User: The target is an SCP domain-containing protein from Gaeumannomyces tritici, possibly a single domain of it.

Target sequence: MHLPSLAVTLALLAGAAQALTPDQQKALDAHNQARKDPTLKQKRGDLSWDAGLEADAAAYARVLASKDGNLEHAKDRNDAGENLYMSFGGPGGNLFLDASNAFIGEKKLYVPACPPISMNNPAEQQAFMGYGHYTQCVWPSTSKVGMASAVSKSGKHYVVARYRPSGNMMGQSAC

Starting nanobody: QVQLQESGGGLVQPGGSLRLSCAASGTDFDLAYMGWYRQAPGKERELVASITISGFQFYAESVEGRFTISRDNVKNTLYLQMNSLKPEDTAMYYCRDFVSKSWGQGTQVTVSS

Structure prediction before any mutation:
């Protein structure tokens, strides 16, 4: 009697996308609610969560946490957009939502003027630092987001968000 | 109406430390973008440090490594910890809310031997 060759699908389960945590889902929902703002005239779709962007965000969050210092954008983002957030730890359980609300709250510094992205002088650079997280969150052509965090030795919580396609194109408006 | 009130200035010897506070009211401090300016006699008002809504900190080159900006969103208070003070740091220090464009009345810092 021949043993049946069970094709055990050893490579079989391509890693199924993990379900989002509640905090990840709240952060995604906050982004997508901001993207539905009727005062923003350009067409834009919802973002979807991207595991590759999340993995890249996790790697950089660990770099920031190991330095335990000020926020600093990564030099190599593999053409992704990047938003950064830091808080001292309270045990919130809503860290990604809190970061997302901070990004989206920069709307106050961008709307209704909706200027084209510009950084040609120090005043424009300072302005962009005030609103640039919001404009990335709502960027019309951006379709993917991934977020991760790490905690430093001093208790700083670093949140990295990566976006693809990257937003904040010079000379264009997010509105 | 946004109101900003600075405190913590005073007379200190070179090498000393001070901590400035700015109590804010009439603003959503969780979503505030704020900074410290200073004005020495006969000089223009200059940005010393700022902190964005997401927590990016910026410092003038003349104070980097010596001053630390921070905020407490529970107390609605912006801070400037000033260490290794020099006579050149003598100025009136002002709190600014970039969203409302409001200024405080200022607090005097005097560094003198």
């Amino acid at each position: 009697m021949h043993l049946p060759s069970l094709a055990v699908t050893l490579a079989l389960l391509a890693g199924a996308a993990q379900a989002l945590t509640p905090d990840q889902q709240k952060a995604l929902d906050a982004h997508n609610q901001a993207r539905k703002d009727p005062t923003l005239k350009q067409k834009r779709g919802d973002l979807s969560w991207d595991a590759g962007l999340e993995a890249d965000a996790a790697a950089y969050a660990r770099v920031l946490a190991s330095k335990d210092g000020n926020l600093e954008h990564a030099k190599d983002r593999n053409d992704a957009g990047e938003n950064l957030y830091m808080s001292f730890g309270g045990p919130g359980g809503n860290l990604f939502l809190d970061a997302s609300n901070a990004f989206i709250g920069e709307k106050k510094l961008y709307v209704p003027a909706c200027p084209p992205i510009s950084m040609n002088n120090p005043a424009e650079q300072q302005a962009f630092m005030g609103y640039g997280h919001y404009t990335q969150c709502v960027w019309p052509s951006t379709s993917k987001v991934g977020m991760a965090s790490a905690v430093s030795k001093s208790g700083k919580h670093y949140v990295v968000a990566r976006y693809r396609p990257s937003g904040n194109m010079m000379g264009q408006s997010a509105c | 109406q946004v109101q900003l009130q600075e405190s913590g200035g005073g007379l200190v010897q070179p090498g000393g430390s001070l901590r400035l506070s700015c109590a804010a009211s009439g603003t959503d401090f969780d979503l505030a973008y704020m900074g410290w300016y200073r004005q020495a006699p006969g000089k223009e008002r200059e940005l010393v440090a700022s902190i964005t809504i997401s927590g990016f900190q910026f410092y003038a080159e003349s104070v980097e490594g010596r001053f630390t900006i921070s905020r407490d969103n529970v107390k609605n208070t912006l801070y400037l910890q000033m260490n290794s003070l020099k006579p050149e740091d003598t100025a009136m220090y002002y709190c600014r809310d970039f969203v409302s464009k409001s200024w405080g009345q200022g607090t005097q810092v005097t560094v003198s031997s």

How does the nanobody sit?

Reply: Every structure and binding outcome here comes from computation, not experiment. Numbering is sequential along each chain, without an antibody scheme.

The binder's CDR2 meets a target strand. S54 hydrogen-bonds to the backbone of target L84, pairs backbone to backbone with M86, and packs against Y85 and F103. Binder F56 lies among target L71, H73, L84, M129 and H133, while Q57 reaches the loop residue N70. Against the target's helices, binder Y33 (CDR1) touches L109 and G130, T52 touches M129, I53 meets A102 and E106, and V99 (CDR3) meets K108 and L109. This design is the first baseline.

User: What does L31→F + F56→A do?

Reply: Predicted affinity decreases sharply, and the variant cannot be placed reliably. Binder L31 only grazes the target helix, but F56 is well surrounded. Alanine probably leaves that space empty, though the substitutions are not tested separately.

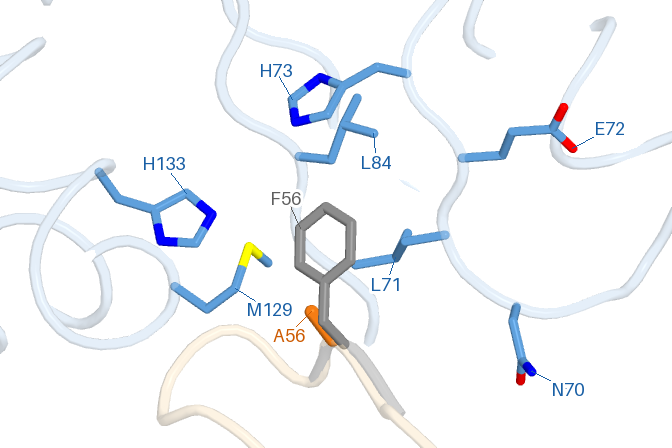
F56→A near target L71, H73, L84 and H133, with the old side chain gray, the new one orange and target residues blue. The close-ups each come from a single predicted structure, whose polar contacts are dashed; the text follows the consensus of the predictions, so the two can differ.

User: And Y33→Q + S54→V?

Reply: The predicted effect is strongly negative, with no dependable pose. Glutamine removes the ring lying against target L109 and G130, and valine lacks serine's hydroxyl for bonding to the L84 backbone. Either could matter.

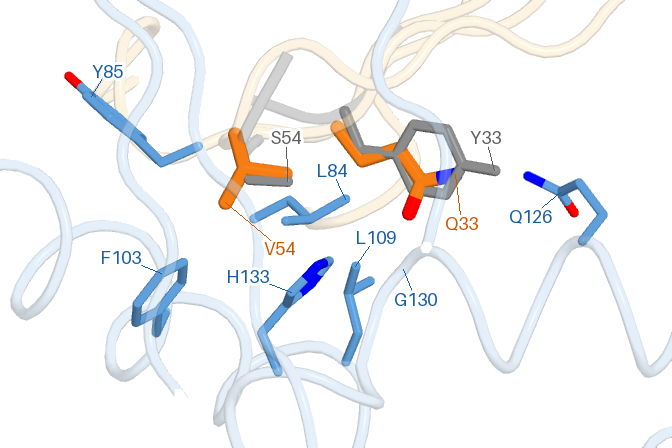
S54→V and Y33→Q with target L84, Y85, L109 and G130.

User: What about Y33→N + S54→F?

Reply: The modelled interface deteriorates badly, and the binder's position becomes uncertain. Asparagine offers target L109 less surface than tyrosine, while phenylalanine may be too bulky beside target Y85 and F103.

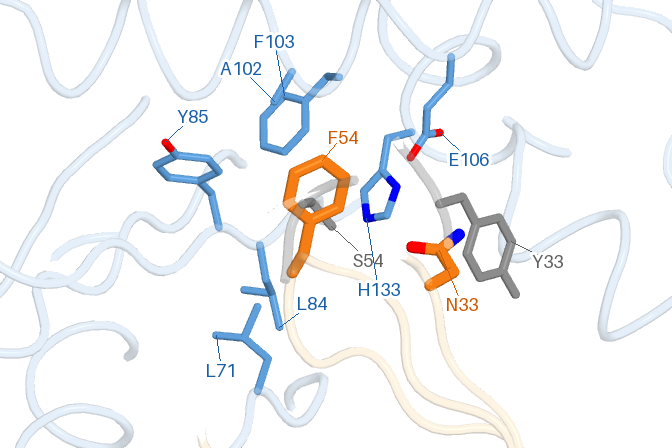
S54→F and Y33→N with target L84, Y85, F103 and H133.

User: How does F98→Q fare?

Reply: It is predicted to be harmful, and no trustworthy pose emerges. Binder F98, in CDR3, only brushes target L109 and Q126, so its contacts hardly explain the loss. The ring might help shape its own loop.

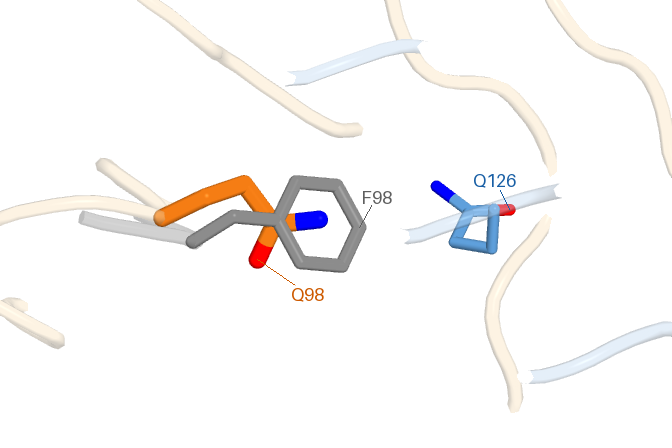
F98→Q beside target Q126.

User: What happens with I53→L + F58→K?

Reply: Predicted affinity increases greatly, and this variant becomes the baseline. Binder L53 keeps target A102 but lets go of E106. K58 packs against target M129, which phenylalanine only skimmed, presumably using the hydrocarbon part of its flexible side chain.

Elsewhere, binder D30 forms a salt bridge with target K108, Y33 reaches M129 and framework L47 meets Q126, while Q57 loses its backbone hydrogen bond to N70. The binder seems to settle differently against the helices, but neither substitution can take the credit alone.

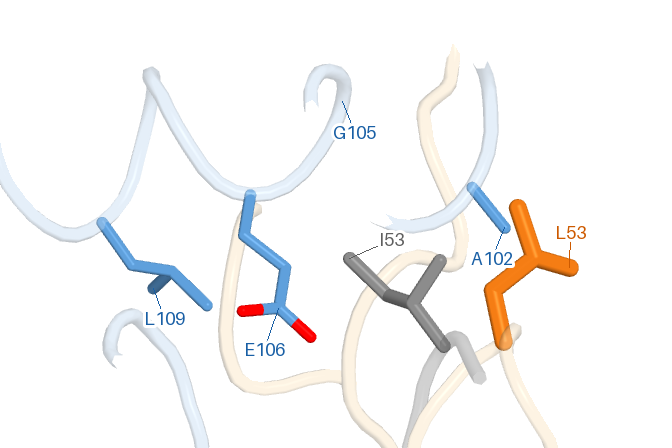
I53→L with target A102, G105, E106 and L109.

User: And A32→P?

Reply: It is predicted to be helpful and joins the baseline. Alanine scarcely reaches target G105, whereas proline packs against G105 and E106. Glycine leaves room on the helix surface that a compact ring plausibly fills, and proline may also steady CDR1.

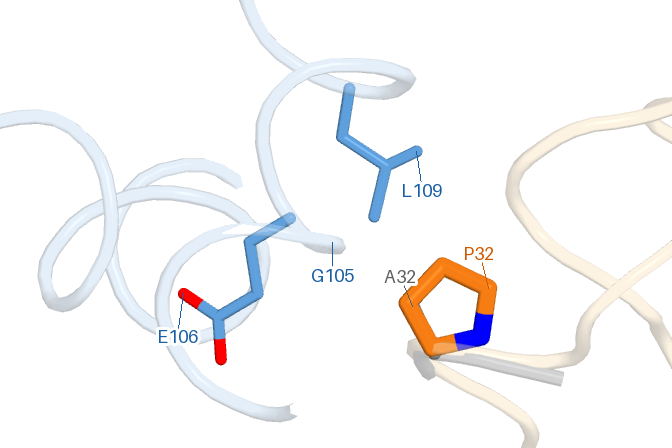
A32→P with target G105, E106 and L109.

User: What does D30→P do?

Reply: It is predicted to be harmless but no gain, so the baseline keeps D30. The salt bridge to target K108 disappears, and proline makes only glancing contact there. That charge pair apparently contributes little, or proline compensates for it.

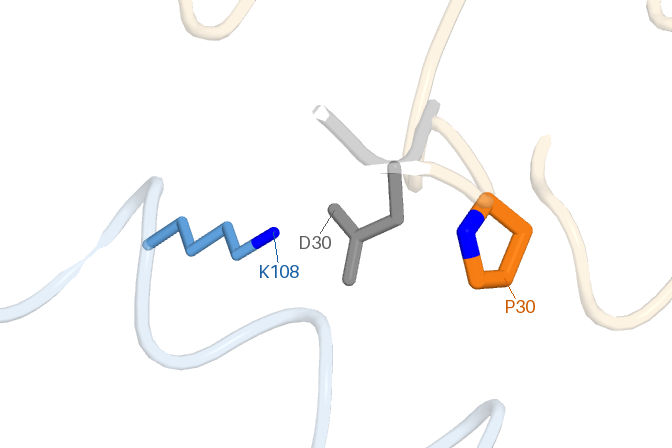
D30→P beside target K108.

User: How about S54→N + F56→L?

Reply: Predicted affinity decreases steeply, without a credible pose. Asparagine needs more room than serine against the target strand, and leucine cannot reproduce a flat ring's fit among target L71, H73, L84 and M129. Both are possible causes.

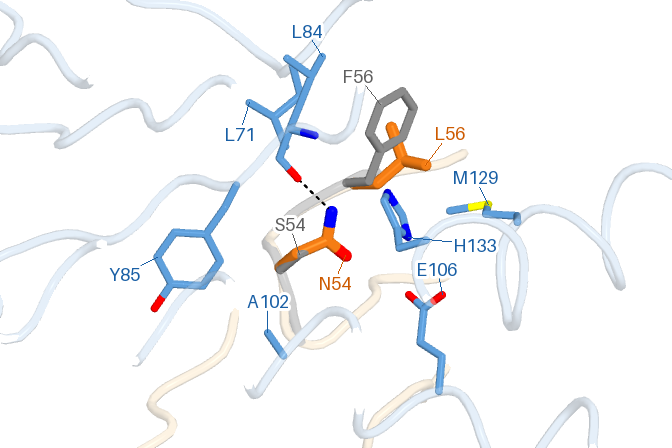
S54→N and F56→L with target L71, L84, Y85 and H133.

User: And G55→E + Q57→L?

Reply: The modelled interface deteriorates severely, and the placement is unreliable. Binder G55 lies just within reach of target L71, so glutamate may bring a charge into nonpolar surroundings. Leucine also lacks the amide with which Q57 can hydrogen-bond to target N70.

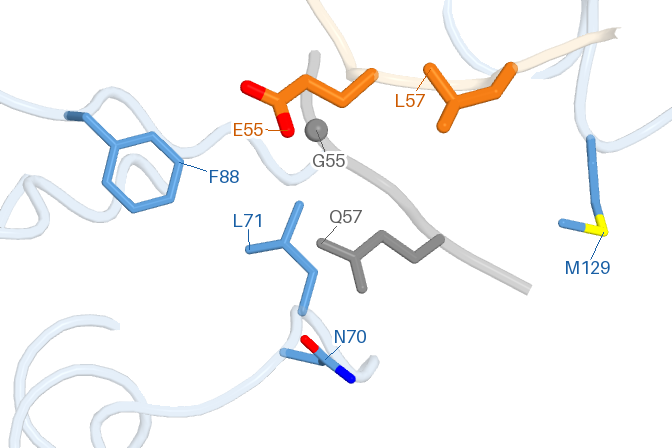
G55→E and Q57→L with target N70, L71, F88 and M129.

User: What comes of Y33→S + L53→W + F98→S?

Reply: The predicted effect is heavily negative, again with no secure pose. In the baseline, binder Y33 packs against target L109, Q126, M129 and G130 and bonds to the Q126 backbone, while F98 rests on Q126. Two serines strip away much of that surface, and tryptophan may crowd target A102.

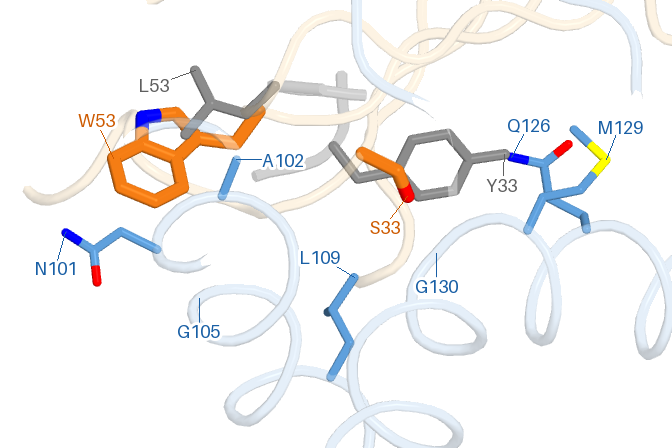
L53→W and Y33→S with target A102, L109, Q126 and M129.

User: What about S54→N alone?

Reply: Predicted affinity decreases sharply. Binder N54 keeps the backbone pairing with target M86 and the contact with Y85, and hydrogen-bonds to H133 and the L84 backbone, but loses F103. The added bonds do not rescue it. A likely reading is that the space suits only a very small side chain, which also fits the valine and phenylalanine variants.

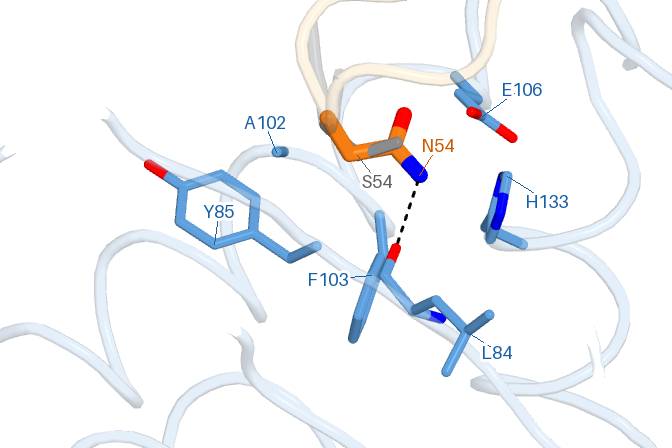
S54→N with target L84, Y85, F103 and H133.

User: How does Y33→L + G55→M + V99→Y fare?

Reply: The modelled interface improves, and all three enter the baseline. Binder L33 retains target M129 and G130 but gives up L109 and Q126. M55 adds nonpolar packing against target M86, and Y99 sets a broader side chain against K108 and L109.

Neighbouring binder residues take up what position 33 releases: P32 reaches target L109 and S50 hydrogen-bonds to Q126. D30 also gains a backbone hydrogen bond to K108. Better hydrophobic coverage may explain the gain, though the individual shares are unknown.

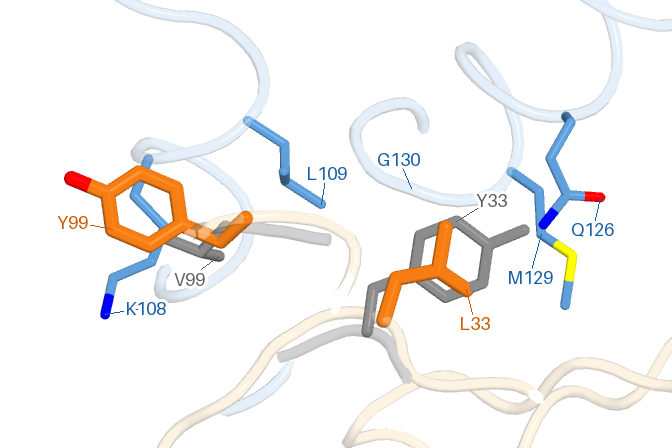
Y33→L and V99→Y with target K108, L109, M129 and G130.

User: And S50→R + S54→T?

Reply: This pair is predicted to be harmful. Binder R50 packs against target Q126 and M129 but loses the hydrogen bond to Q126. T54 keeps the M86 pairing and adds contacts with target A102 and H133, yet loses the bond to L84. The D30 backbone bond to K108 and the L47 contact with Q126 also go. The larger side chains may push the surfaces out of alignment.

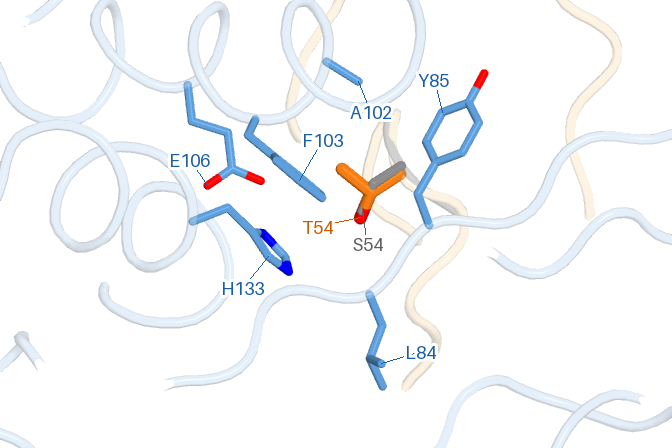
S54→T with target L84, Y85, A102, F103 and H133.

User: What does P32→F + L53→P + F56→I do?

Reply: The predicted effect is strongly negative, and the binder finds no convincing position. Phenylalanine may overfill the space by target E106, K108 and L109, proline may distort CDR2 near A102, and isoleucine removes the ring against L71, H73 and L84. Their effects cannot be separated.

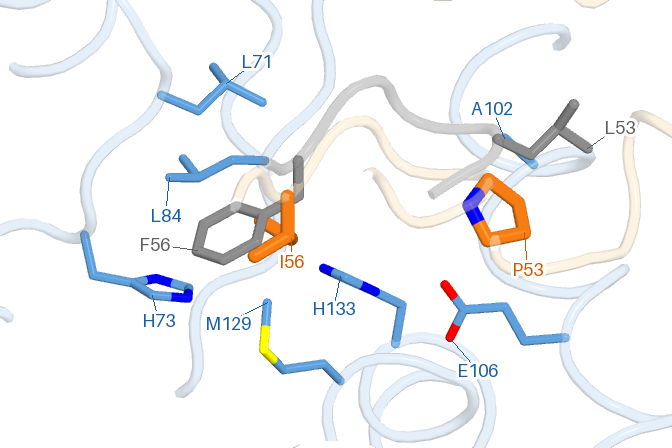
F56→I and L53→P with target L71, H73, L84 and A102.

User: What about P32→T + L53→I + Y59→W?

Reply: Predicted affinity decreases greatly, although the contacts change too little to explain it. Binder T32 keeps target E106 and L109 but loses K108, I53 still meets A102, and W59, like tyrosine, only skims N70. Binder D30 trades its backbone bond to K108 for packing, while L33 gains L109 and F56 gains M129.

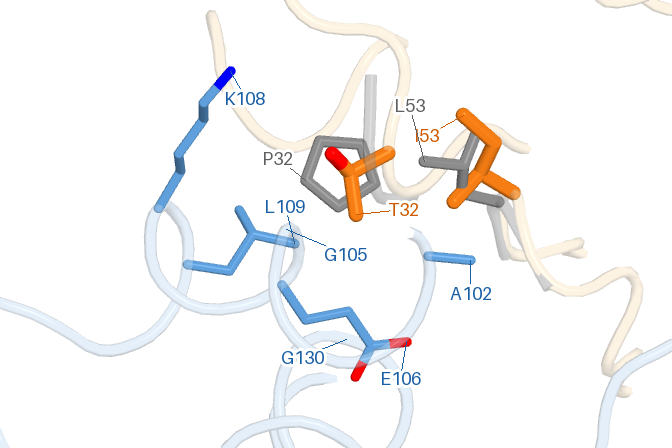
P32→T and L53→I with target A102, E106, K108 and L109.

User: And Q57→T?

Reply: The predicted effect is neutral, and the baseline keeps Q57. The shorter threonine loses the hydrogen bond and packing with target N70, only brushing it and M129. That bond therefore looks dispensable.

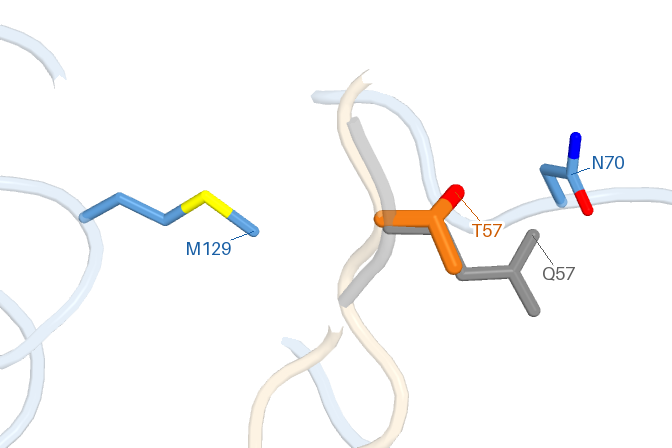
Q57→T with target N70 and M129.

User: How does D30→Y + P32→T fare?

Reply: The modelled interface is about as good as before, so the baseline stands. Binder Y30 packs against target G105 and K108 in place of the backbone bond. T32 only grazes G105, E106 and L109, while binder L33 picks up L109. The new packing may offset the loss of proline, and threonine at 32 evidently need not be damaging in every setting.

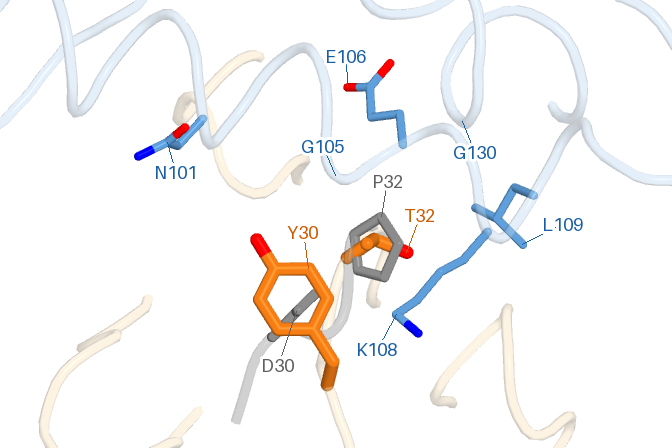
P32→T and D30→Y with target G105, E106, K108 and L109.

User: Which design is best overall?

Reply: It is the baseline carrying A32→P + Y33→L + I53→L + G55→M + F58→K + V99→Y. Its predicted binding is far better than the starting design's, and its interface is modelled with confidence.

Final sequence: QVQLQESGGGLVQPGGSLRLSCAASGTDFDLPLMGWYRQAPGKERELVASITLSMFQKYAESVEGRFTISRDNVKNTLYLQMNSLKPEDTAMYYCRDFYSKSWGQGTQVTVSS

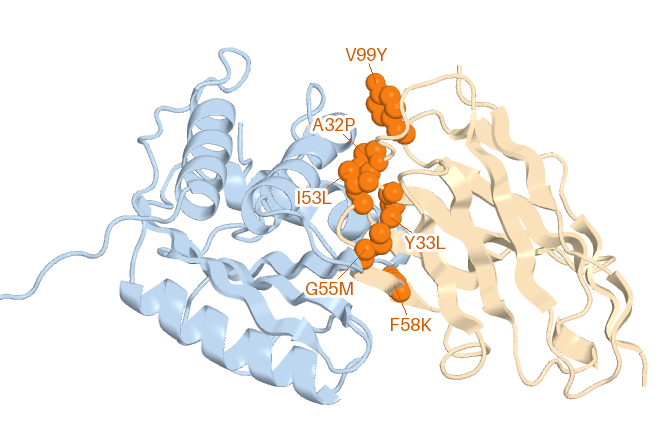
The final complex, with the target pale blue, the binder pale orange and side chains that differ from the start as orange spheres.

User: What does this target want from a binder?

Reply: The predictions favor a CDR2 fitted closely to the target's L84–M86 strand, with a small serine at binder position 54 and a phenylalanine at 56 against target L71, H73 and L84. Every variant replacing either fares worse, though only S54→N is tested alone.

Along the helices, they favor a compact proline at binder 32 by target E106–L109 and a hydrophobic residue at 33 over M129 and G130. Binder F98 and a small, hydrogen-bonding S50 are favored beside target Q126. L53 with K58, and L33 with M55 and Y99, are supported as groups. Positions 30 and 57 tolerate some change.

The predictions argue against enlarging 54, removing the rings at 56 or 98, and probably placing polar residues at 33 or an acid at 55. Close fit appears to matter more than extra hydrogen bonds.